The target was a TonB C-terminal domain-containing protein from Roseomonas.

Target sequence: MRRHALALLALLPFLPPAARAQDVPRDPSAQLIDTLIHHIAPCRGDVPVPPDAVLEFEVQVDAAGRVLAVRPAYRRPPMRQELRPLYEDLRRALFDPRCGPLPLSRPQILLLNRSILVFYGSALRRS

Starting nanobody, numbered sequentially: EVQLVESGGGLVEAGGSLRLSCVASGLTLSSYNMAWFRQVPGQEREFVSHIVAGSGSTYYADSVKGRFTISRDNAKNAMYLQMNELKPDDTAVYYCAAELPPGLVTPDDEFYSFWGQGTQVTVSS

Computed backbone of the complex, before any changes:
Amino acid sequence: MRRHALALLALLPFLPPAARAQDVPRDPSAQLIDTLIHHIAPCRGDVPVPPDAVLEFEVQVDAAGRVLAVRPAYRRPPMRQELRPLYEDLRRALFDPRCGPLPLSRPQILLLNRSILVFYGSALRRS
Amino acid sequence: EVQLVESGGGLVEAGGSLRLSCVASGLTLSSYNMAWFRQVPGQEREFVSHIVAGSGSTYYADSVKGRFTISRDNAKNAMYLQMNELKPDDTAVYYCAAELPPGLVTPDDEFYSFWGQGTQVTVSS
């Protein structure tokens, strides 16, 4: 169901196509990742973070942002063995009730529940 | 300017194989989350496969697992979709898509910024 008014679309044909590109909203997934990293930081242990690390999770949350499940999401190739301690640290932090509920908007919760969460080591090291 | 150009579509009999290509210019393909989507006219776009920026991890929709393989060739700045054991239900326009990593693999096509023109795949019974 599209809720946008067709009258706005009819008025827009006289604008050059570049005006539509200027109205594209920011990617909400970038804000989601930053929010999660900063929010769970107090629940993380002192585990080394390789800068080239890429860690992938299936995370399920309820409508209030409470974490219901955290599972590894590696399909191919499998996770490097060196990353297992960092993976477990992040999994524990995500699931820790001291850092729950996650401070996500409803659109961010819907997005997270349909997506695979990817943490990059460079982003984790800045937190 | 970023451009994604698909090729390799065509008509094939059920049980056959095709390989789709997506060649990128204006971006370094291995630094982007890359995906294949497909669309039957009158239906919503459907997620097919994704390859993660950096790690190269691959993900597939359940309907194509075991039959389709996504890969990339960084030297050619290209992504491929090898499609085996094709079925009439695989008939669609196939699109490659790209997005800078925010760190999500998502079936939601609204979060991919760059799209190719599409290539038609028709599987006859």

All structures and binding outcomes here were predicted by computer, and none was measured.

The first trial changed the binder's alanine 53 to isoleucine, proline 101 to leucine and valine 105 to alanine. Ala53 and Pro101 had contacted target Tyr120, while Val105 lay against target Ile116, their backbones hydrogen-bonded. Predicted affinity fell, and the starting nanobody remained the working design. The variant could not be placed reliably on the target, so the cause was unclear.

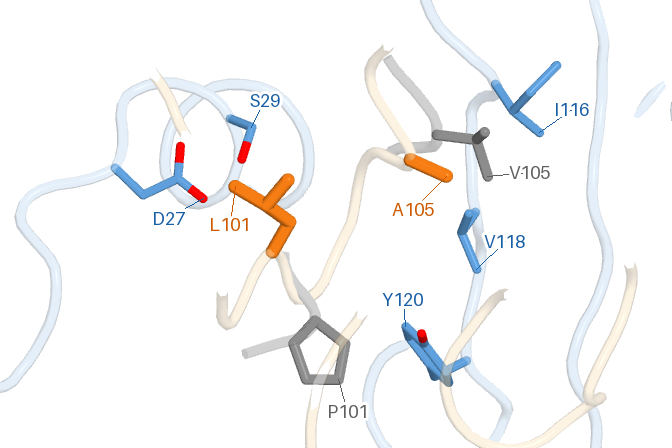
Valine 105 to alanine and proline 101 to leucine near target Ile116 and Tyr120, with old side chains gray, new ones orange and target residues blue. Each close-up shows one of several predicted models, with close polar atoms joined by dashes; only those that persist from model to model count as bonds in the text.

The second trial changed glutamate 99 to arginine, where the glutamate had sat close to the like-charged target Asp27. Predicted affinity rose, and the swap was kept. Arg99 formed a salt bridge with Asp27 and a hydrogen bond to target Ser29, while binder Leu104 gained contact with target Ile33. Turning repulsion into attraction probably explained the gain.

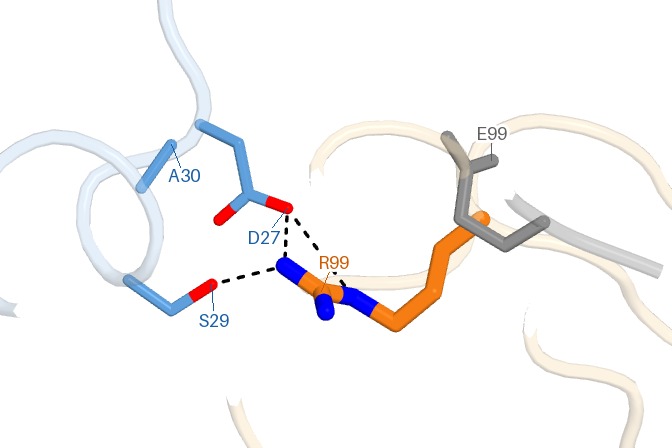
Glutamate 99 to arginine beside target Asp27 and Ser29.

Next came proline 101 to glycine, valine 105 to methionine and phenylalanine 111 to threonine. Pro101 now had no stable partner, Val105 held target Ile116, and Phe111 rested on target Pro28 and Leu111. Together the swaps were expected to hurt badly. No dependable complex emerged; a looser loop or lost aromatic packing could have contributed.

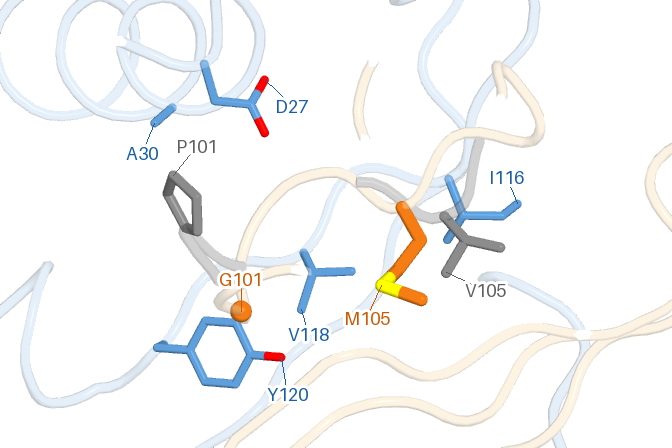
Valine 105 to methionine and proline 101 to glycine, overlaid on the earlier pose near target Ile116, Val118 and Tyr120.

Glycine 56 to leucine added a side chain where the binder had only grazed target Arg76 and Pro77. Predicted affinity fell. Leu56 settled against Pro77 and binder Phe111 reached target Asp27, but binder Leu104 lost target Ile33, a hydrophobic contact perhaps worth more than those gained.

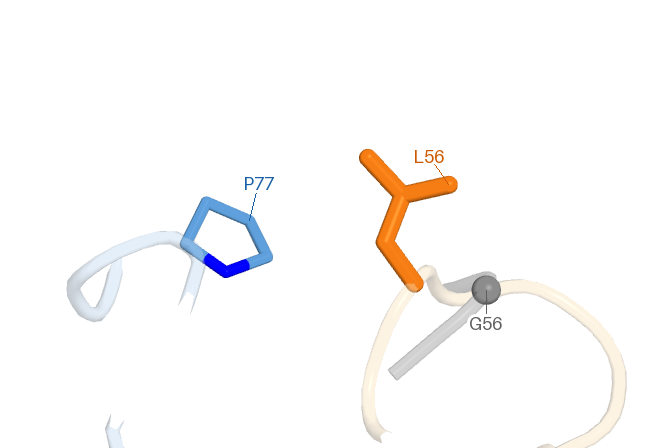
Glycine 56 to leucine beside target Pro77.

The fifth trial changed threonine 58 to glutamate, at a backbone-to-backbone hydrogen bond with target Arg76. The swap was expected to help and joined the working design. The bond persisted while the binder shifted. A negative charge near the arginine may have been favorable, although no salt bridge appeared.

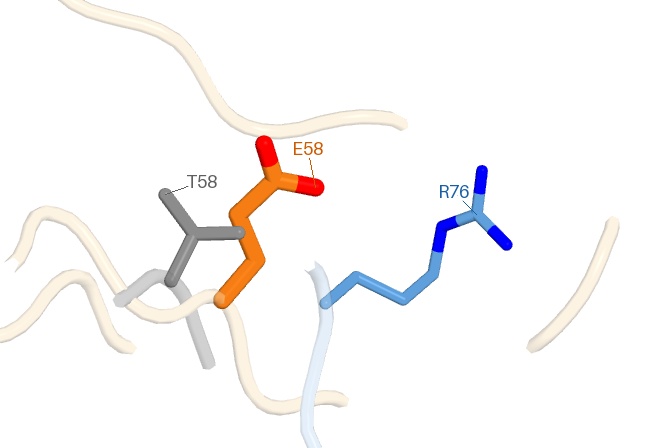
Threonine 58 to glutamate beside target Arg76.

The sixth trial combined serine 55 to glycine, glutamate 58 to leucine and proline 101 to glycine. On the target, Ser55 had touched Val54 and hydrogen-bonded to Glu56, Glu58 had bonded to Arg76, and Pro101 had leaned on Tyr120. Predicted affinity fell sharply. The binder moved, Leu58 lay against Arg76 without the backbone bond, and the glycines lost their hold on Glu56 and Tyr120. These losses apparently outweighed a new backbone bond between binder Gly103 and target Val118.

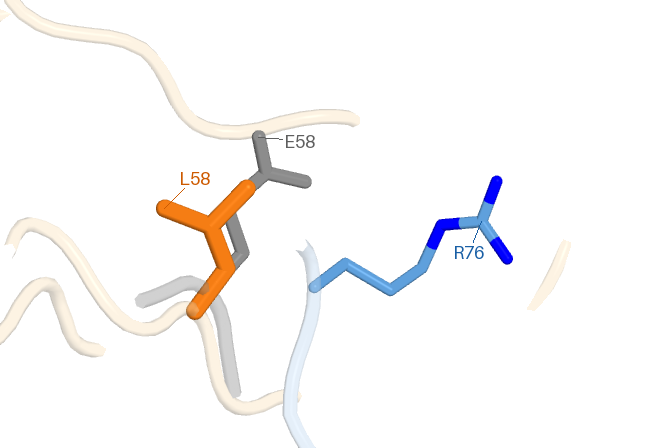
Glutamate 58 to leucine beside target Arg76.

Valine 52 to isoleucine enlarged a residue that had lightly brushed target Val54, Glu56, Val118 and Tyr120. A large fall in predicted affinity followed. Ile52 pressed against Glu56, possibly crowding a hydrogen-bonding partner of the binder, but the contacts did not account for so large a loss.

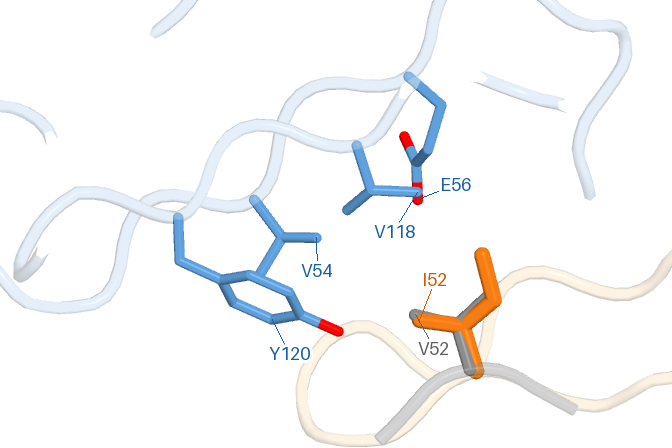
Valine 52 to isoleucine among target Val54, Glu56, Val118 and Tyr120.

The eighth trial joined valine 52 to isoleucine with glycine 56 to aspartate and valine 105 to isoleucine. Binder Val52 and Gly56 had made only glancing contacts, whereas Val105 held target Ile116. Predicted affinity rose, and all three swaps were carried forward. Ile105 kept that hold and added target Val118, Ile52 now merely skimmed target Tyr120, and Asp56 stayed peripheral. Binder Leu104 gained target Leu32 and a backbone bond to Ser29, although binder Thr106 lost its bond to target Ser115. Fuller hydrophobic packing was a plausible cause, but no single swap could be credited.

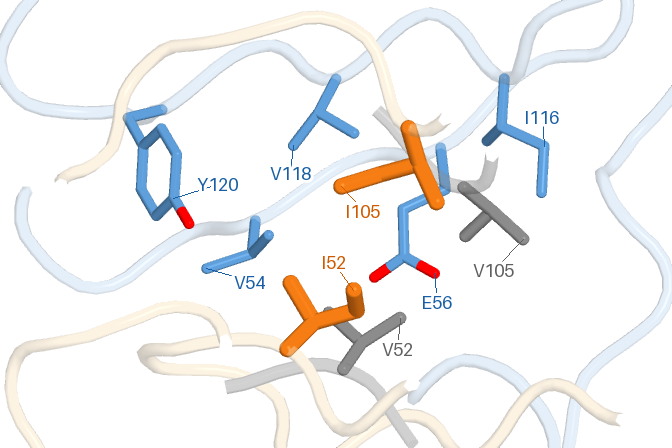
Valine 105 to isoleucine and valine 52 to isoleucine near target Glu56, Ile116, Val118 and Tyr120.

Serine 57 to tyrosine replaced a residue that had hydrogen-bonded to target Glu56 and Arg75. This was expected to hurt considerably. Tyr57 retained Arg75, but both it and binder Ser55 lost their bonds to Glu56, and binder Ala53 lost its bond to target Tyr120. The ring was probably too bulky for this polar network.

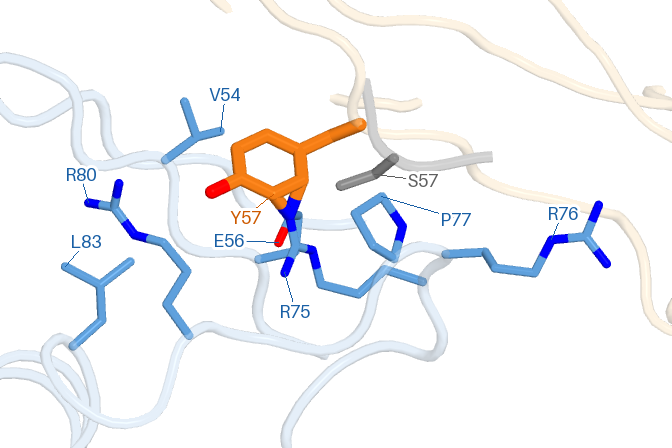
Serine 57 to tyrosine near target Glu56 and Arg75.

The tenth trial changed glutamate 58 to proline, where the glutamate had lain against target Arg76 and paired with its backbone. Predicted affinity fell steeply, and the binder's placement became uncertain. Proline lacks an amide hydrogen and restricts the backbone, either of which could have disrupted the pairing.

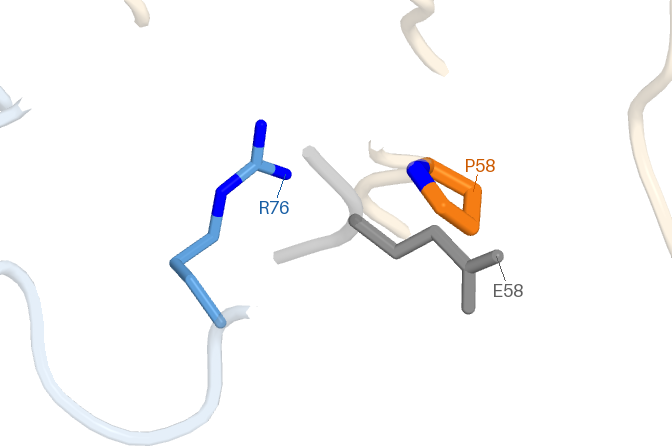
Glutamate 58 to proline beside target Arg76.

Serine 57 to tyrosine was then combined with proline 102 to threonine and isoleucine 105 to leucine. On the target, Ser57 had bonded to Glu56 and Arg75, Pro102 had touched Tyr120, and Ile105 had covered Ile116 and Val118. The combination was expected to hurt greatly. In a shifted complex, Tyr57 spread over target residues including Ala73 and Tyr74, Thr102 bonded to target Ser29, and Leu105 lost Val118. Binder Glu58 and Tyr59 lost their hydrogen bonds to target Arg76 and Glu56, respectively, suggesting that the new packing was a poor substitute.

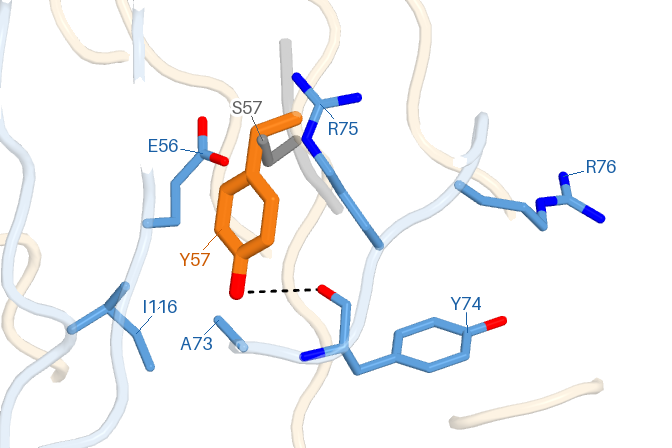
Serine 57 to tyrosine among target Glu56, Ala73, Tyr74, Arg75 and Ile116.

Phenylalanine 111 to tyrosine added a hydroxyl to a ring lying against target Asp27, Pro28 and Leu111. Predicted affinity was essentially unchanged, and the working design kept phenylalanine. Tyr111 lost Asp27 but retained the other partners, so the ring seemed to matter more than the hydroxyl.

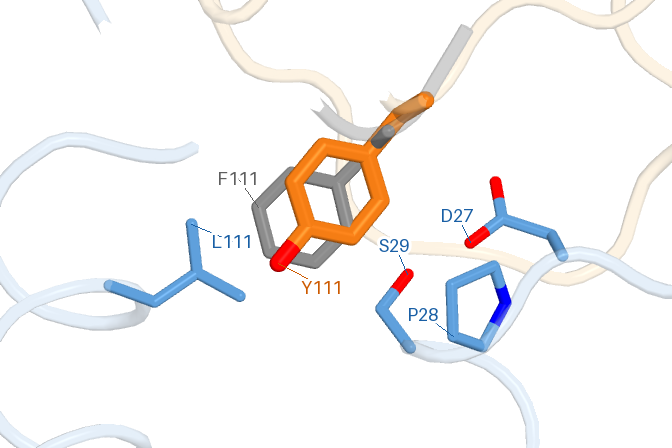
Phenylalanine 111 to tyrosine near target Asp27, Pro28 and Leu111.

The thirteenth trial changed glycine 26, leucine 104 and isoleucine 105 each to asparagine. Gly26 had no lasting target contact, Leu104 had nestled among target residues including Leu32, Ile33, Leu111, Leu112 and Leu117, and Ile105 had covered target Ile116 and Val118. Predicted affinity fell heavily, with no trustworthy complex. Polar amides were probably ill suited to this hydrophobic surface, although the swaps were not tested separately.

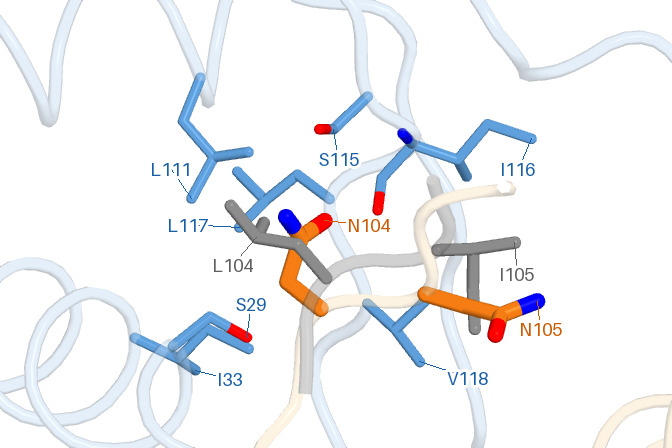
Leucine 104 and isoleucine 105 to asparagine, overlaid on the earlier pose near target Ile33, Leu111, Ile116 and Val118.

Glycine 103 to arginine placed a long side chain where the binder had skimmed target Asp27, Ser29, Ile33 and Val118. The swap was expected to hurt severely, even though Arg103 gained a salt bridge to target Asp34, packing against Ala30 and Ile33, and a backbone bond to Val118. It also approached target Arg126, while binder Ala53 lost target Tyr120 and binder Leu104 lost target Leu32. Repulsion and disturbed contacts may have outweighed the gains.

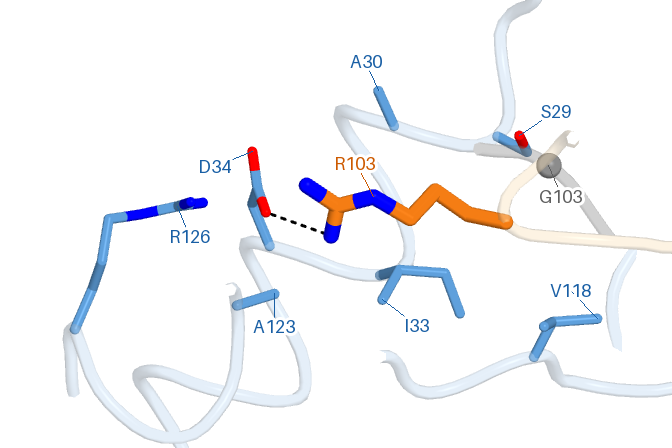
Glycine 103 to arginine near target Ile33, Asp34, Val118 and Arg126.

The next swap, isoleucine 52 to tryptophan, altered a residue in faint contact with target Tyr120. Predicted affinity fell far below that of the working design. No reliable placement was found, perhaps because the indole needed more room than the site offered.

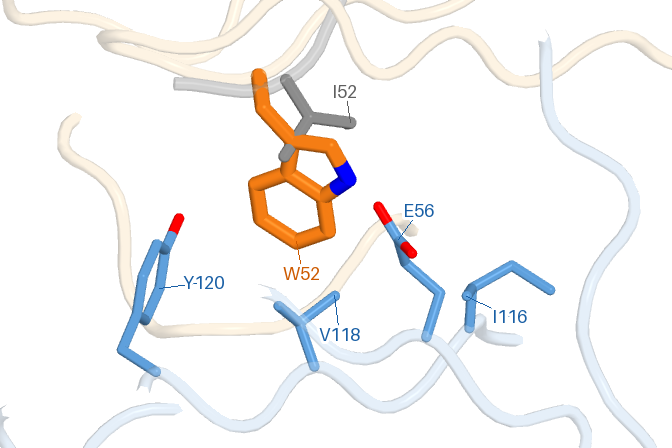
Isoleucine 52 to tryptophan near target Glu56, Val118 and Tyr120.

Alanine 53 to aspartate put a charge on a residue whose backbone had bonded to target Tyr120. It was expected to hurt substantially. That bond vanished, Asp53 only brushed target Val54, and binder Leu104 lost its bond to target Ser29 and its contact with Leu32. The carboxylate may have been poorly accommodated in these largely nonpolar surroundings.

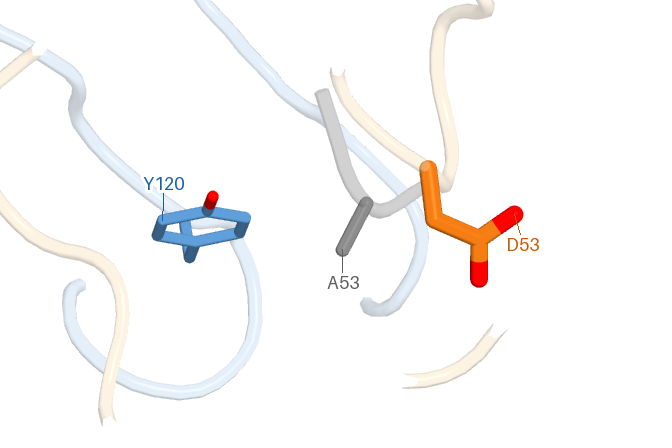
Alanine 53 to aspartate beside target Tyr120.

Serine 55 to tryptophan replaced a residue that had touched target Val54 and hydrogen-bonded to target Glu56. Predicted affinity fell sharply. Trp55 lay against Val54 and target Tyr120, but the Glu56 bond disappeared, as did binder Ala53's bond to Tyr120. As with glycine here, losing the hydroxyl probably contributed.

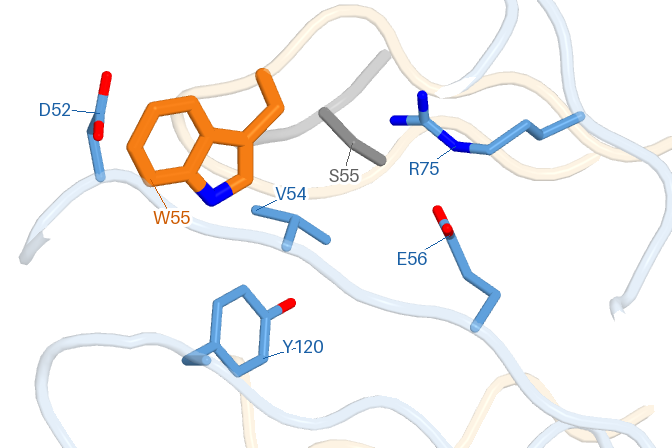
Serine 55 to tryptophan near target Val54, Glu56 and Tyr120.

The best design overall came from the eighth trial, with predicted affinity far above the start and a confidently modelled interface. It carried valine 52 to isoleucine, glycine 56 to aspartate, threonine 58 to glutamate, glutamate 99 to arginine and valine 105 to isoleucine.

Final sequence: EVQLVESGGGLVEAGGSLRLSCVASGLTLSSYNMAWFRQVPGQEREFVSHIIAGSDSEYYADSVKGRFTISRDNAKNAMYLQMNELKPDDTAVYYCAARLPPGLITPDDEFYSFWGQGTQVTVSS

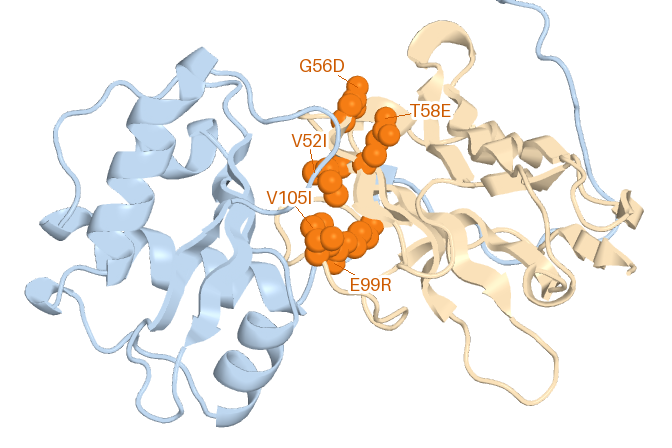
The final complex, with the target pale blue, the binder pale orange and side chains that differ from the start as orange spheres.

In the binder's CDR3 loop, the predictions favored hydrophobic Leu104 and Ile105 against the target's leucine-rich patch and adjoining strand, an aromatic ring at 111, and complementary charges: Arg99 for target Asp27 and the unvaried Asp108 for target Arg114. Binder Pro101 and Pro102 rested on target Tyr120. In CDR2, they favored a small Ala53, serines at 55 and 57 bonding alongside Tyr59 to target Glu56, and Glu58 pairing with the backbone of target Arg76. They disfavored bulky aromatics at binder positions 52, 55 and 57, aspartate at 53, leucine at 56, proline at 58, arginine at 103 and, tested only in combination, asparagines at 104 and 105. Added contacts seldom raised predicted affinity when they cost established hydrogen bonds.